The target is a DUF1090 domain-containing protein from Pseudomonadota.

Target sequence: MKLAFKALLLVSLASPLYCAAQSKGCDAKRSSIEQEIAYARAHGNANRVDGLETALARLNANCTDESLKSEAQRKVAAAQKKLDERQHDLQKAKSEGKSAKKIAERQHKVDEAHADLERAQTEANE

Starting nanobody, numbered sequentially along the chain: QVQLVESGGGLAKPGGSLRLSCVATGTLSGLSSMGWYRQAPGKDRELVAEIFDSGVTLYADSVKGRFTISRDDAKNAVYLQMSDLKSEDTAVYYCNIRRVYLDRGRRVVSDYWGQGTRVTVSS

Computed backbone of the complex, before any changes:
Amino acid sequence: MKLAFKALLLVSLASPLYCAAQSKGCDAKRSSIEQEIAYARAHGNANRVDGLETALARLNANCTDESLKSEAQRKVAAAQKKLDERQHDLQKAKSEGKSAKKIAERQHKVDEAHADLERAQTEANE
Amino acid sequence: QVQLVESGGGLAKPGGSLRLSCVATGTLSGLSSMGWYRQAPGKDRELVAEIFDSGVTLYADSVKGRFTISRDDAKNAVYLQMSDLKSEDTAVYYCNIRRVYLDRGRRVVSDYWGQGTRVTVSS
């Protein structure tokens, strides 16, 4: 009994390459500020234009894609540290025989810190 | 020392077209925007169009849909394509290059201006 597997030739589906990723690079930040300047100037908001021009100058002087990545990694490290602290508090409460209510409160803080860490990790990989 | 050289002005009939050009000499790092202003006799200088480093544009309401600003950073040039010209477009047109930067933490604005090119729209 022979099962005839016809070799299916590779069907190349051209995936649509529409912009699905949100850019957070320095060029995107620059363009965003420039759009705000154009809007503020069109509406006669001179003081807002001055503040936005200062922000643009600061961005141009200080922003690199590496500096943005470093800040995201620092946020991940801070969130990890907080999770470790909450886990320690939970284990200590268990070992000291605290009430079920106290343990549940500590578990909730662990769950919150874990969600915060996952969010920070997602933003760092974007 | 930045110098701006303007060209393309002249006489046009209503409904006609002109293309203004402005080429900057010198190093222009830190540019925030390039633009065109105009001044008619007896009026204040007004913004016509501005284009930012990212390509963001701003137009005066009176020229929207008729004028197009563009830039060529390789040539340090800014252009104004003027179409459907009207008599109220008669003015001296000035190229502007604007730099905004920090000097010791303080905002500094440097505006560079061309000497102007005259546009006259008449029958």

All structures and binding effects described here are computed predictions, and none has been measured.

## Design 1: S54T and R107K

Making S54T in CDR2 and R107K in CDR3 gives stronger predicted binding. The binder's Thr54 keeps serine's hydrogen bonds to target Glu34 and, with its extra methyl group, extends its packing from Ser31 to Arg30 and Glu34. Lys107 retains the salt bridge to target Asp50 but loses the one to Glu53, while binder Leu102 now reaches target Ala61. Closer packing may explain the gain. This design becomes the template, the best so far and the base for new replacements.

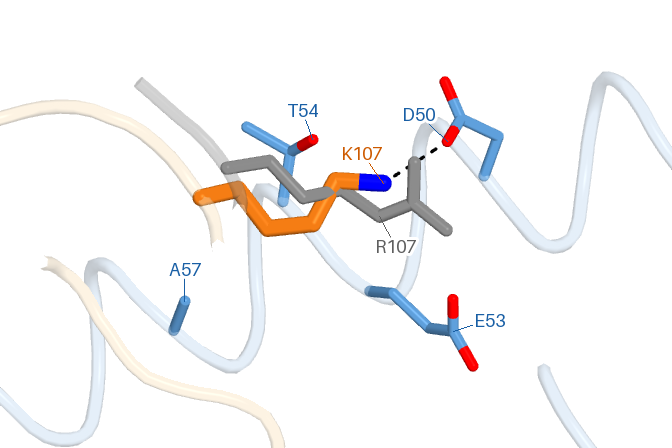
R107K, with the old side chain in gray, the new one in orange, and target Asp50, Glu53, Thr54 and Ala57 in blue. Only one of the repeated predictions is pictured each time, with dashes for its possible hydrogen bonds; the text follows the consensus of the predictions, so the two can differ.

## Design 2: D53T and V109A

Together, D53T and V109A are expected to help. The binder's Asp53 only grazes target Glu34, whereas Thr53 hydrogen-bonds to it, plausibly trading charge repulsion for a useful contact. Binder position 109 stays at the fringe of target Glu53, and Lys107 picks up a salt bridge to that glutamate. Both replacements join the template.

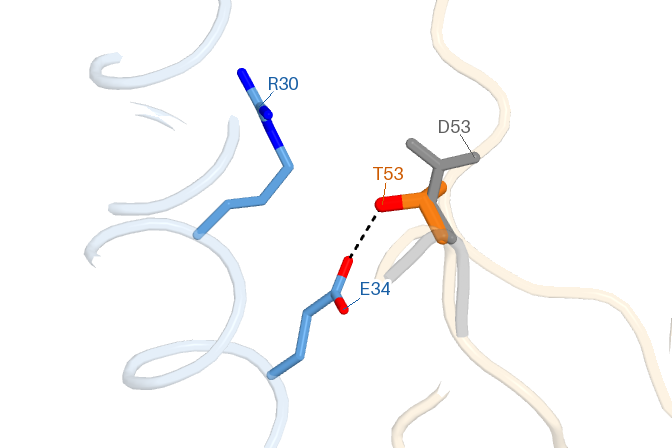
D53T beside target Arg30 and Glu34.

## Design 3: T57G and L102F

Predicted binding is weaker with T57G and L102F. The binder's Leu102 rests against target Ala57, Arg58 and Ala61, but phenylalanine misses Ala61, perhaps because a flat ring fits this helical surface less well. Gly57 gives up a faint contact with target Ala38 and may loosen CDR2. A new hydrogen bond from Lys107 to the backbone of target Asp50 does not compensate, and the template stands.

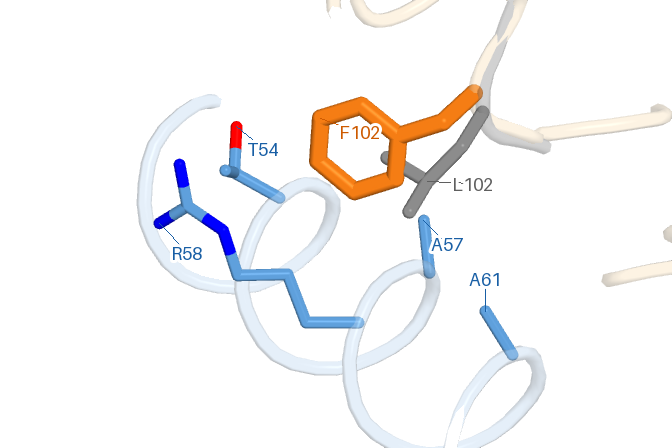
L102F with target Thr54, Ala57, Arg58 and Ala61.

## Design 4: L102K, K107Y and A109P

The combination of L102K, K107Y and A109P is expected to hurt. Lys102 makes no lasting contact in place of leucine's packing. Tyr107 lies against target Thr54, Ala57 and Arg58, but a neutral ring cannot keep lysine's salt bridges to Asp50 and Glu53. Pro109 remains peripheral. These losses seem to outweigh extra packing by binder Glu50 and Arg98, and nothing is carried forward.

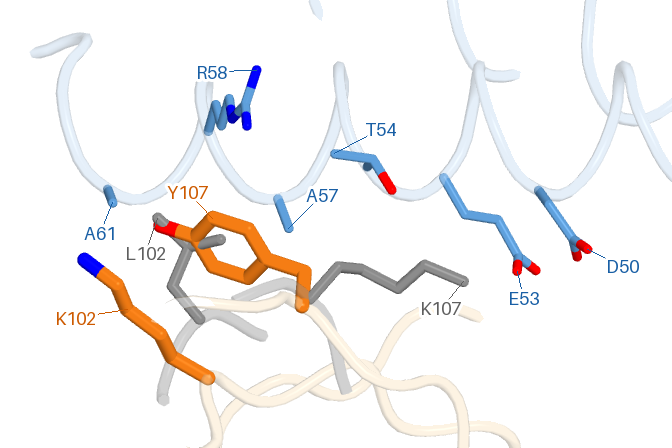
K107Y and L102K with target Asp50, Glu53, Thr54, Ala57, Arg58 and Ala61.

## Design 5: S32F, F52N and R98N

With S32F, F52N and R98N, predicted binding is far weaker. The nanobody cannot be placed reliably, so only the template's contacts offer clues. There, Phe52 covers target Glu34, Ile37 and Ala38, Arg98 pairs with target Glu53, and Ser32 is marginal. Losing both the ring and the salt bridge is a plausible cause. The template is unchanged.

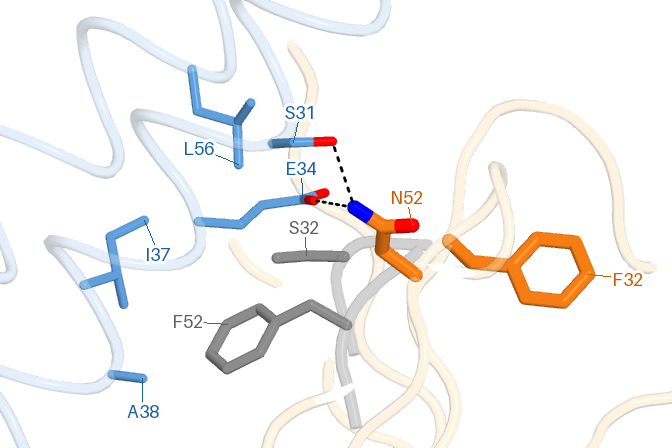
F52N and S32F with target Ser31, Glu34, Ile37, Ala38 and Leu56.

## Design 6: F52T and Y101L

F52T and Y101L are expected to hurt badly. Thr52 touches and hydrogen-bonds to target Glu34 but does not reach Ile37 or Ala38, and the binder's Thr53 and Thr54 lose their backbone hydrogen bonds to Glu34. Position 101 only brushes target Ala57 either way. That points to the missing ring, which may also hold the loop in position. Neither replacement is kept.

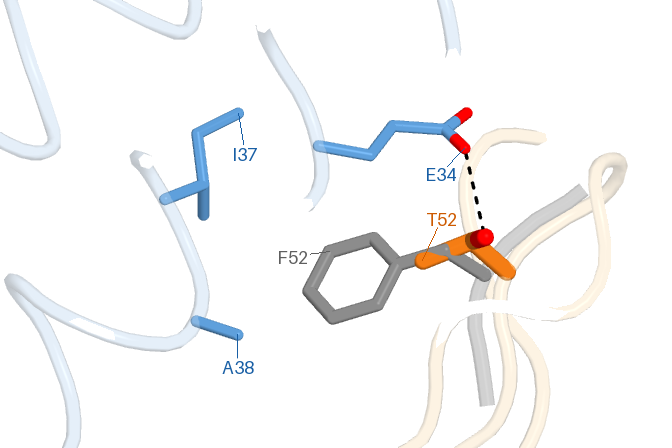
F52T beside target Glu34, Ile37 and Ala38.

## Design 7: F52Y, T54S and K107V

Combining F52Y, T54S and K107V leaves predicted binding weaker. Tyr52 stays against target Glu34 and Ile37 but leaves Ala38. Ser54 still hydrogen-bonds to target Glu34, though its packing shrinks to Ser31. Val107 touches target Thr54 and Ala57 but has no charge for Asp50 and Glu53. Each replacement gives something up, so none can be singled out, and the template stays.

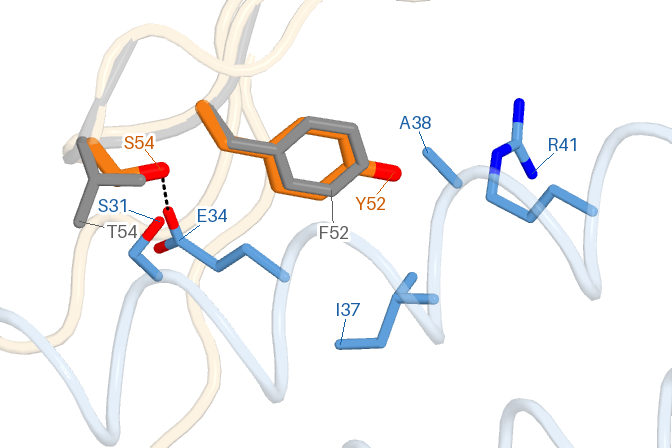
T54S and F52Y with target Ser31, Glu34, Ile37, Ala38 and Arg41, the old binder laid onto the new pose.

## Design 8: E50D, F52Y and T53K

Predicted binding is stronger with E50D, F52Y and T53K. The binder's shorter Asp50 keeps the salt bridge to target Arg41, and Tyr52 adds a hydrogen bond to that arginine while still covering Glu34 and Ile37. Lys53 keeps only the backbone hydrogen bond to target Glu34, though its positive charge may suit that acidic neighbor.

Binder positions 52 and 58 both lose contact with target Ala38. Better polar contacts around Arg41 may more than repay this, but the credit belongs to the set. All three replacements enter the template.

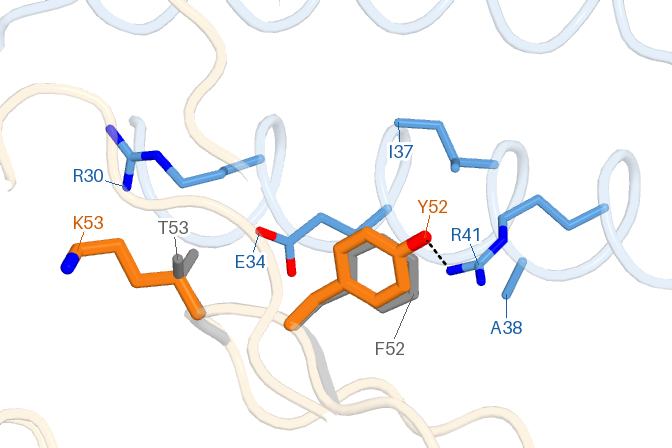
F52Y and T53K with target Arg30, Glu34, Ile37, Ala38 and Arg41.

## Design 9: D50G, Y101D and G105D

D50G, Y101D and G105D make predicted binding much weaker. No dependable bound arrangement emerges. Glycine removes the binder acid that pairs with target Arg41, a likely cost. Binder positions 101 and 105 have little or no contact in the template, so their contacts say little about the added acids. The design is set aside.

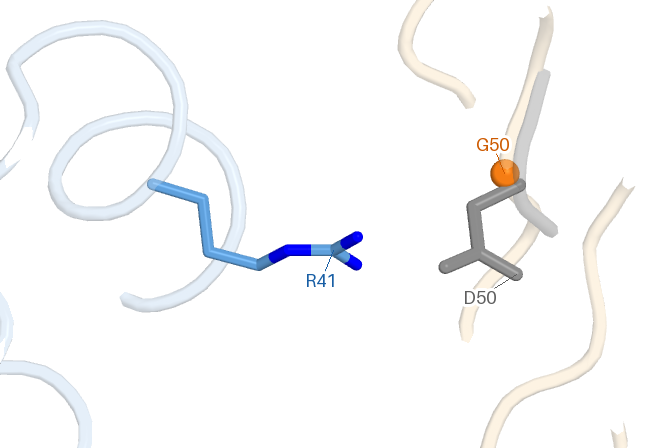
D50G with target Arg41, the variant laid onto the earlier design's pose.

## Design 10: D50K and Y52A

The pair D50K and Y52A is expected to hurt severely. Again the modelled complex is too uncertain to read. Judging from the template, lysine would face target Arg41 with a like charge, while alanine would remove both the hydrogen bond to Arg41 and the ring over Glu34 and Ile37. The template keeps Asp50 and Tyr52.

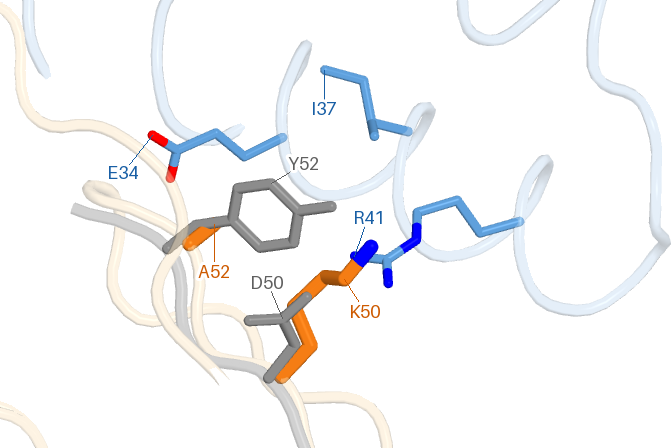
Y52A and D50K with target Glu34, Ile37 and Arg41, the variant laid onto the earlier design's pose.

## Design 11: D50E, Y52F and K107R

Restoring starting residues through D50E, Y52F and K107R gives weaker predicted binding. The binder's Glu50 and Arg107 preserve the salt bridges, but Phe52 trades the hydrogen bond to target Arg41 for contact with Ala38. Binder Leu58 also moves from Arg41 to Ala38, and binder Arg98 now sits near Arg41's like charge. A poorer environment for that target arginine may be the cause. The template is retained.

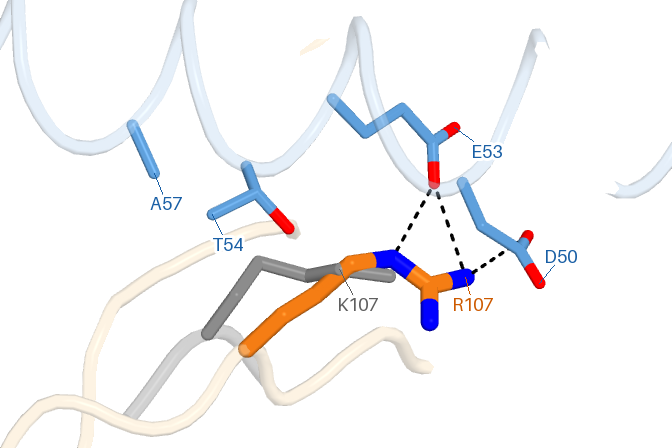
K107R with target Asp50, Glu53, Thr54 and Ala57.

## Design 12: Y101R and L102Q

After Y101R and L102Q, predicted binding is far weaker. Neither new side chain holds on to the target, and the nanobody docks differently. In the template, Leu102 lies against target Ala57 and Arg58, while Tyr101 only skims Ala57. Polar glutamine is probably a poor substitute on that patch, though the added charge at 101 may matter too. Both are discarded.

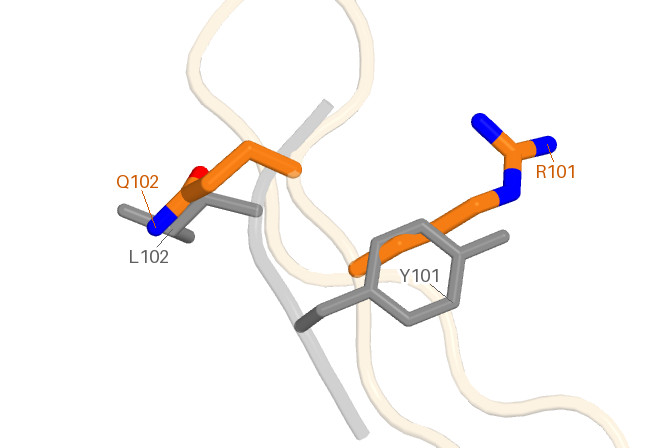
L102Q and Y101R, with the old binder laid onto the new pose.

## Design 13: Y52F, L58N and K107R

Taken together, Y52F, L58N and K107R are expected to hurt greatly. Phe52 touches target Arg41 but cannot hydrogen-bond to it, and Asn58 contacts target Ala38 instead of Arg41. The binder's framework Tyr37 loses its hydrogen bond to Arg41, and binder Arg98 brings a like charge close. Since Arg107 keeps the salt bridges, disruption around Arg41 is the likelier explanation. The template does not change.

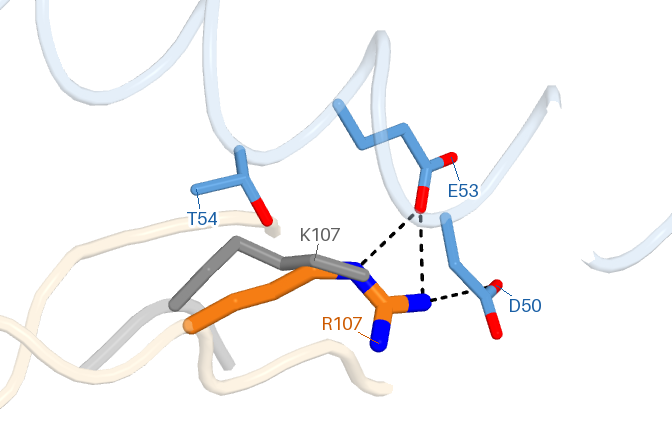
K107R with target Asp50, Glu53 and Thr54, the old binder laid onto the new pose.

## Design 14: Y52E, T54N and V100K

Predicted binding becomes much weaker with Y52E, T54N and V100K. There is no trustworthy placement from which to read new contacts. Glu52 would swap a ring for an acid beside target Glu34, Asn54 could disturb threonine's fit against target Arg30, Ser31 and Glu34, and Lys100 replaces a compact valine resting on target Glu53. Any of these might contribute, and none is kept.

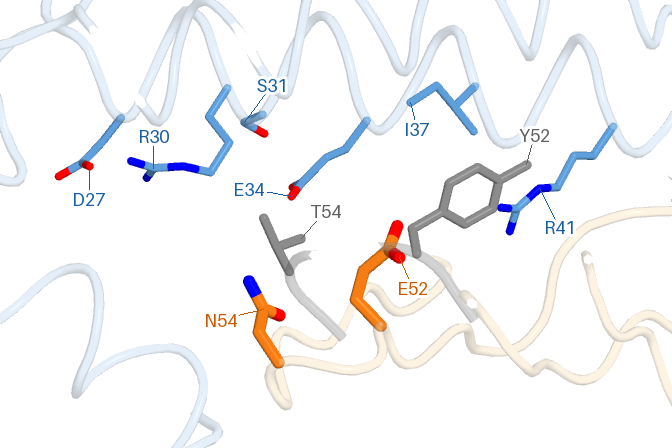
T54N and Y52E with target Asp27, Arg30, Ser31, Glu34, Ile37 and Arg41.

## Design 15: K53L, T54S and K107R

K53L, T54S and K107R are expected to hurt as a group. The nanobody shifts, and Leu53 lacks lysine's backbone hydrogen bond to target Glu34. Ser54 still bonds to Glu34 but loses threonine's hydrogen bond to target Ser31 and its packing against Arg30 and Glu34. Arg107 keeps the salt bridges while slipping off target Thr54. A looser CDR2 fit may be responsible, and the template stands.

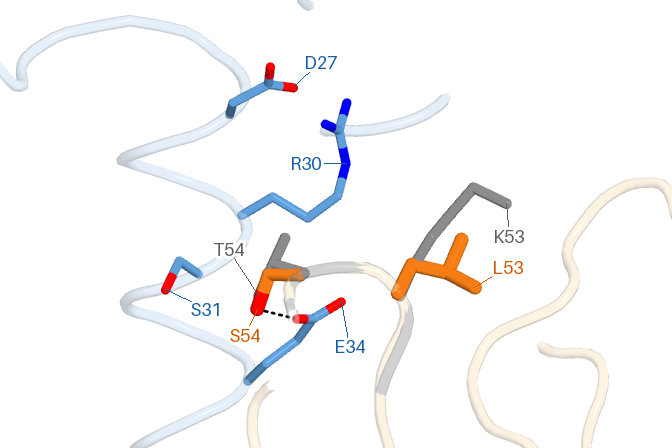
T54S and K53L with target Asp27, Arg30, Ser31 and Glu34.

## What this target wants

The best overall is design 8, which differs from the start by E50D, F52Y, D53K, S54T, R107K and V109A. Its predicted binding is far stronger than the starting nanobody's, although confidence in the modelled interface is only moderate.

Final sequence: QVQLVESGGGLAKPGGSLRLSCVATGTLSGLSSMGWYRQAPGKDRELVADIYKTGVTLYADSVKGRFTISRDDAKNAVYLQMSDLKSEDTAVYYCNIRRVYLDRGRKVASDYWGQGTRVTVSS

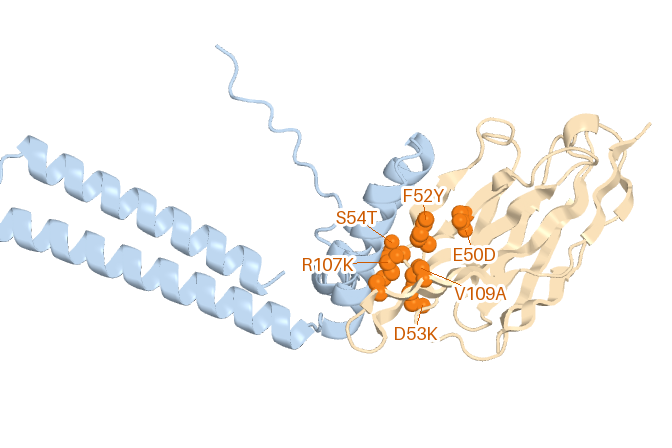
The whole final complex, with the target in pale blue, the binder in pale orange and side chains that differ from the start as orange spheres.

Every design changes several residues, so preferences at single positions are inferences. In CDR2, the predictions favor surrounding target Arg41 with an acid at binder position 50, tyrosine at 52 and leucine at 58, supported by framework Tyr37. The ring at 52 also covers target Glu34 and Ile37. Threonine at binder position 54 combines packing with hydrogen bonds to target Ser31 and Glu34, while lysine or threonine at 53 allows a backbone hydrogen bond to Glu34.

In CDR3, they favor leucine at 102 against target Ala57 and Arg58, Arg98 and Val100 facing target Glu53, and a positive side chain at 107 for target Asp50 and Glu53. Lysine fills that role in the best design, though no comparison isolates it from arginine.

The predictions argue against removing the binder's ring at 52, removing or reversing the charge at 50, neutralizing 107, shrinking 54 to serine, or exchanging Leu102 for an aromatic, charged or polar side chain.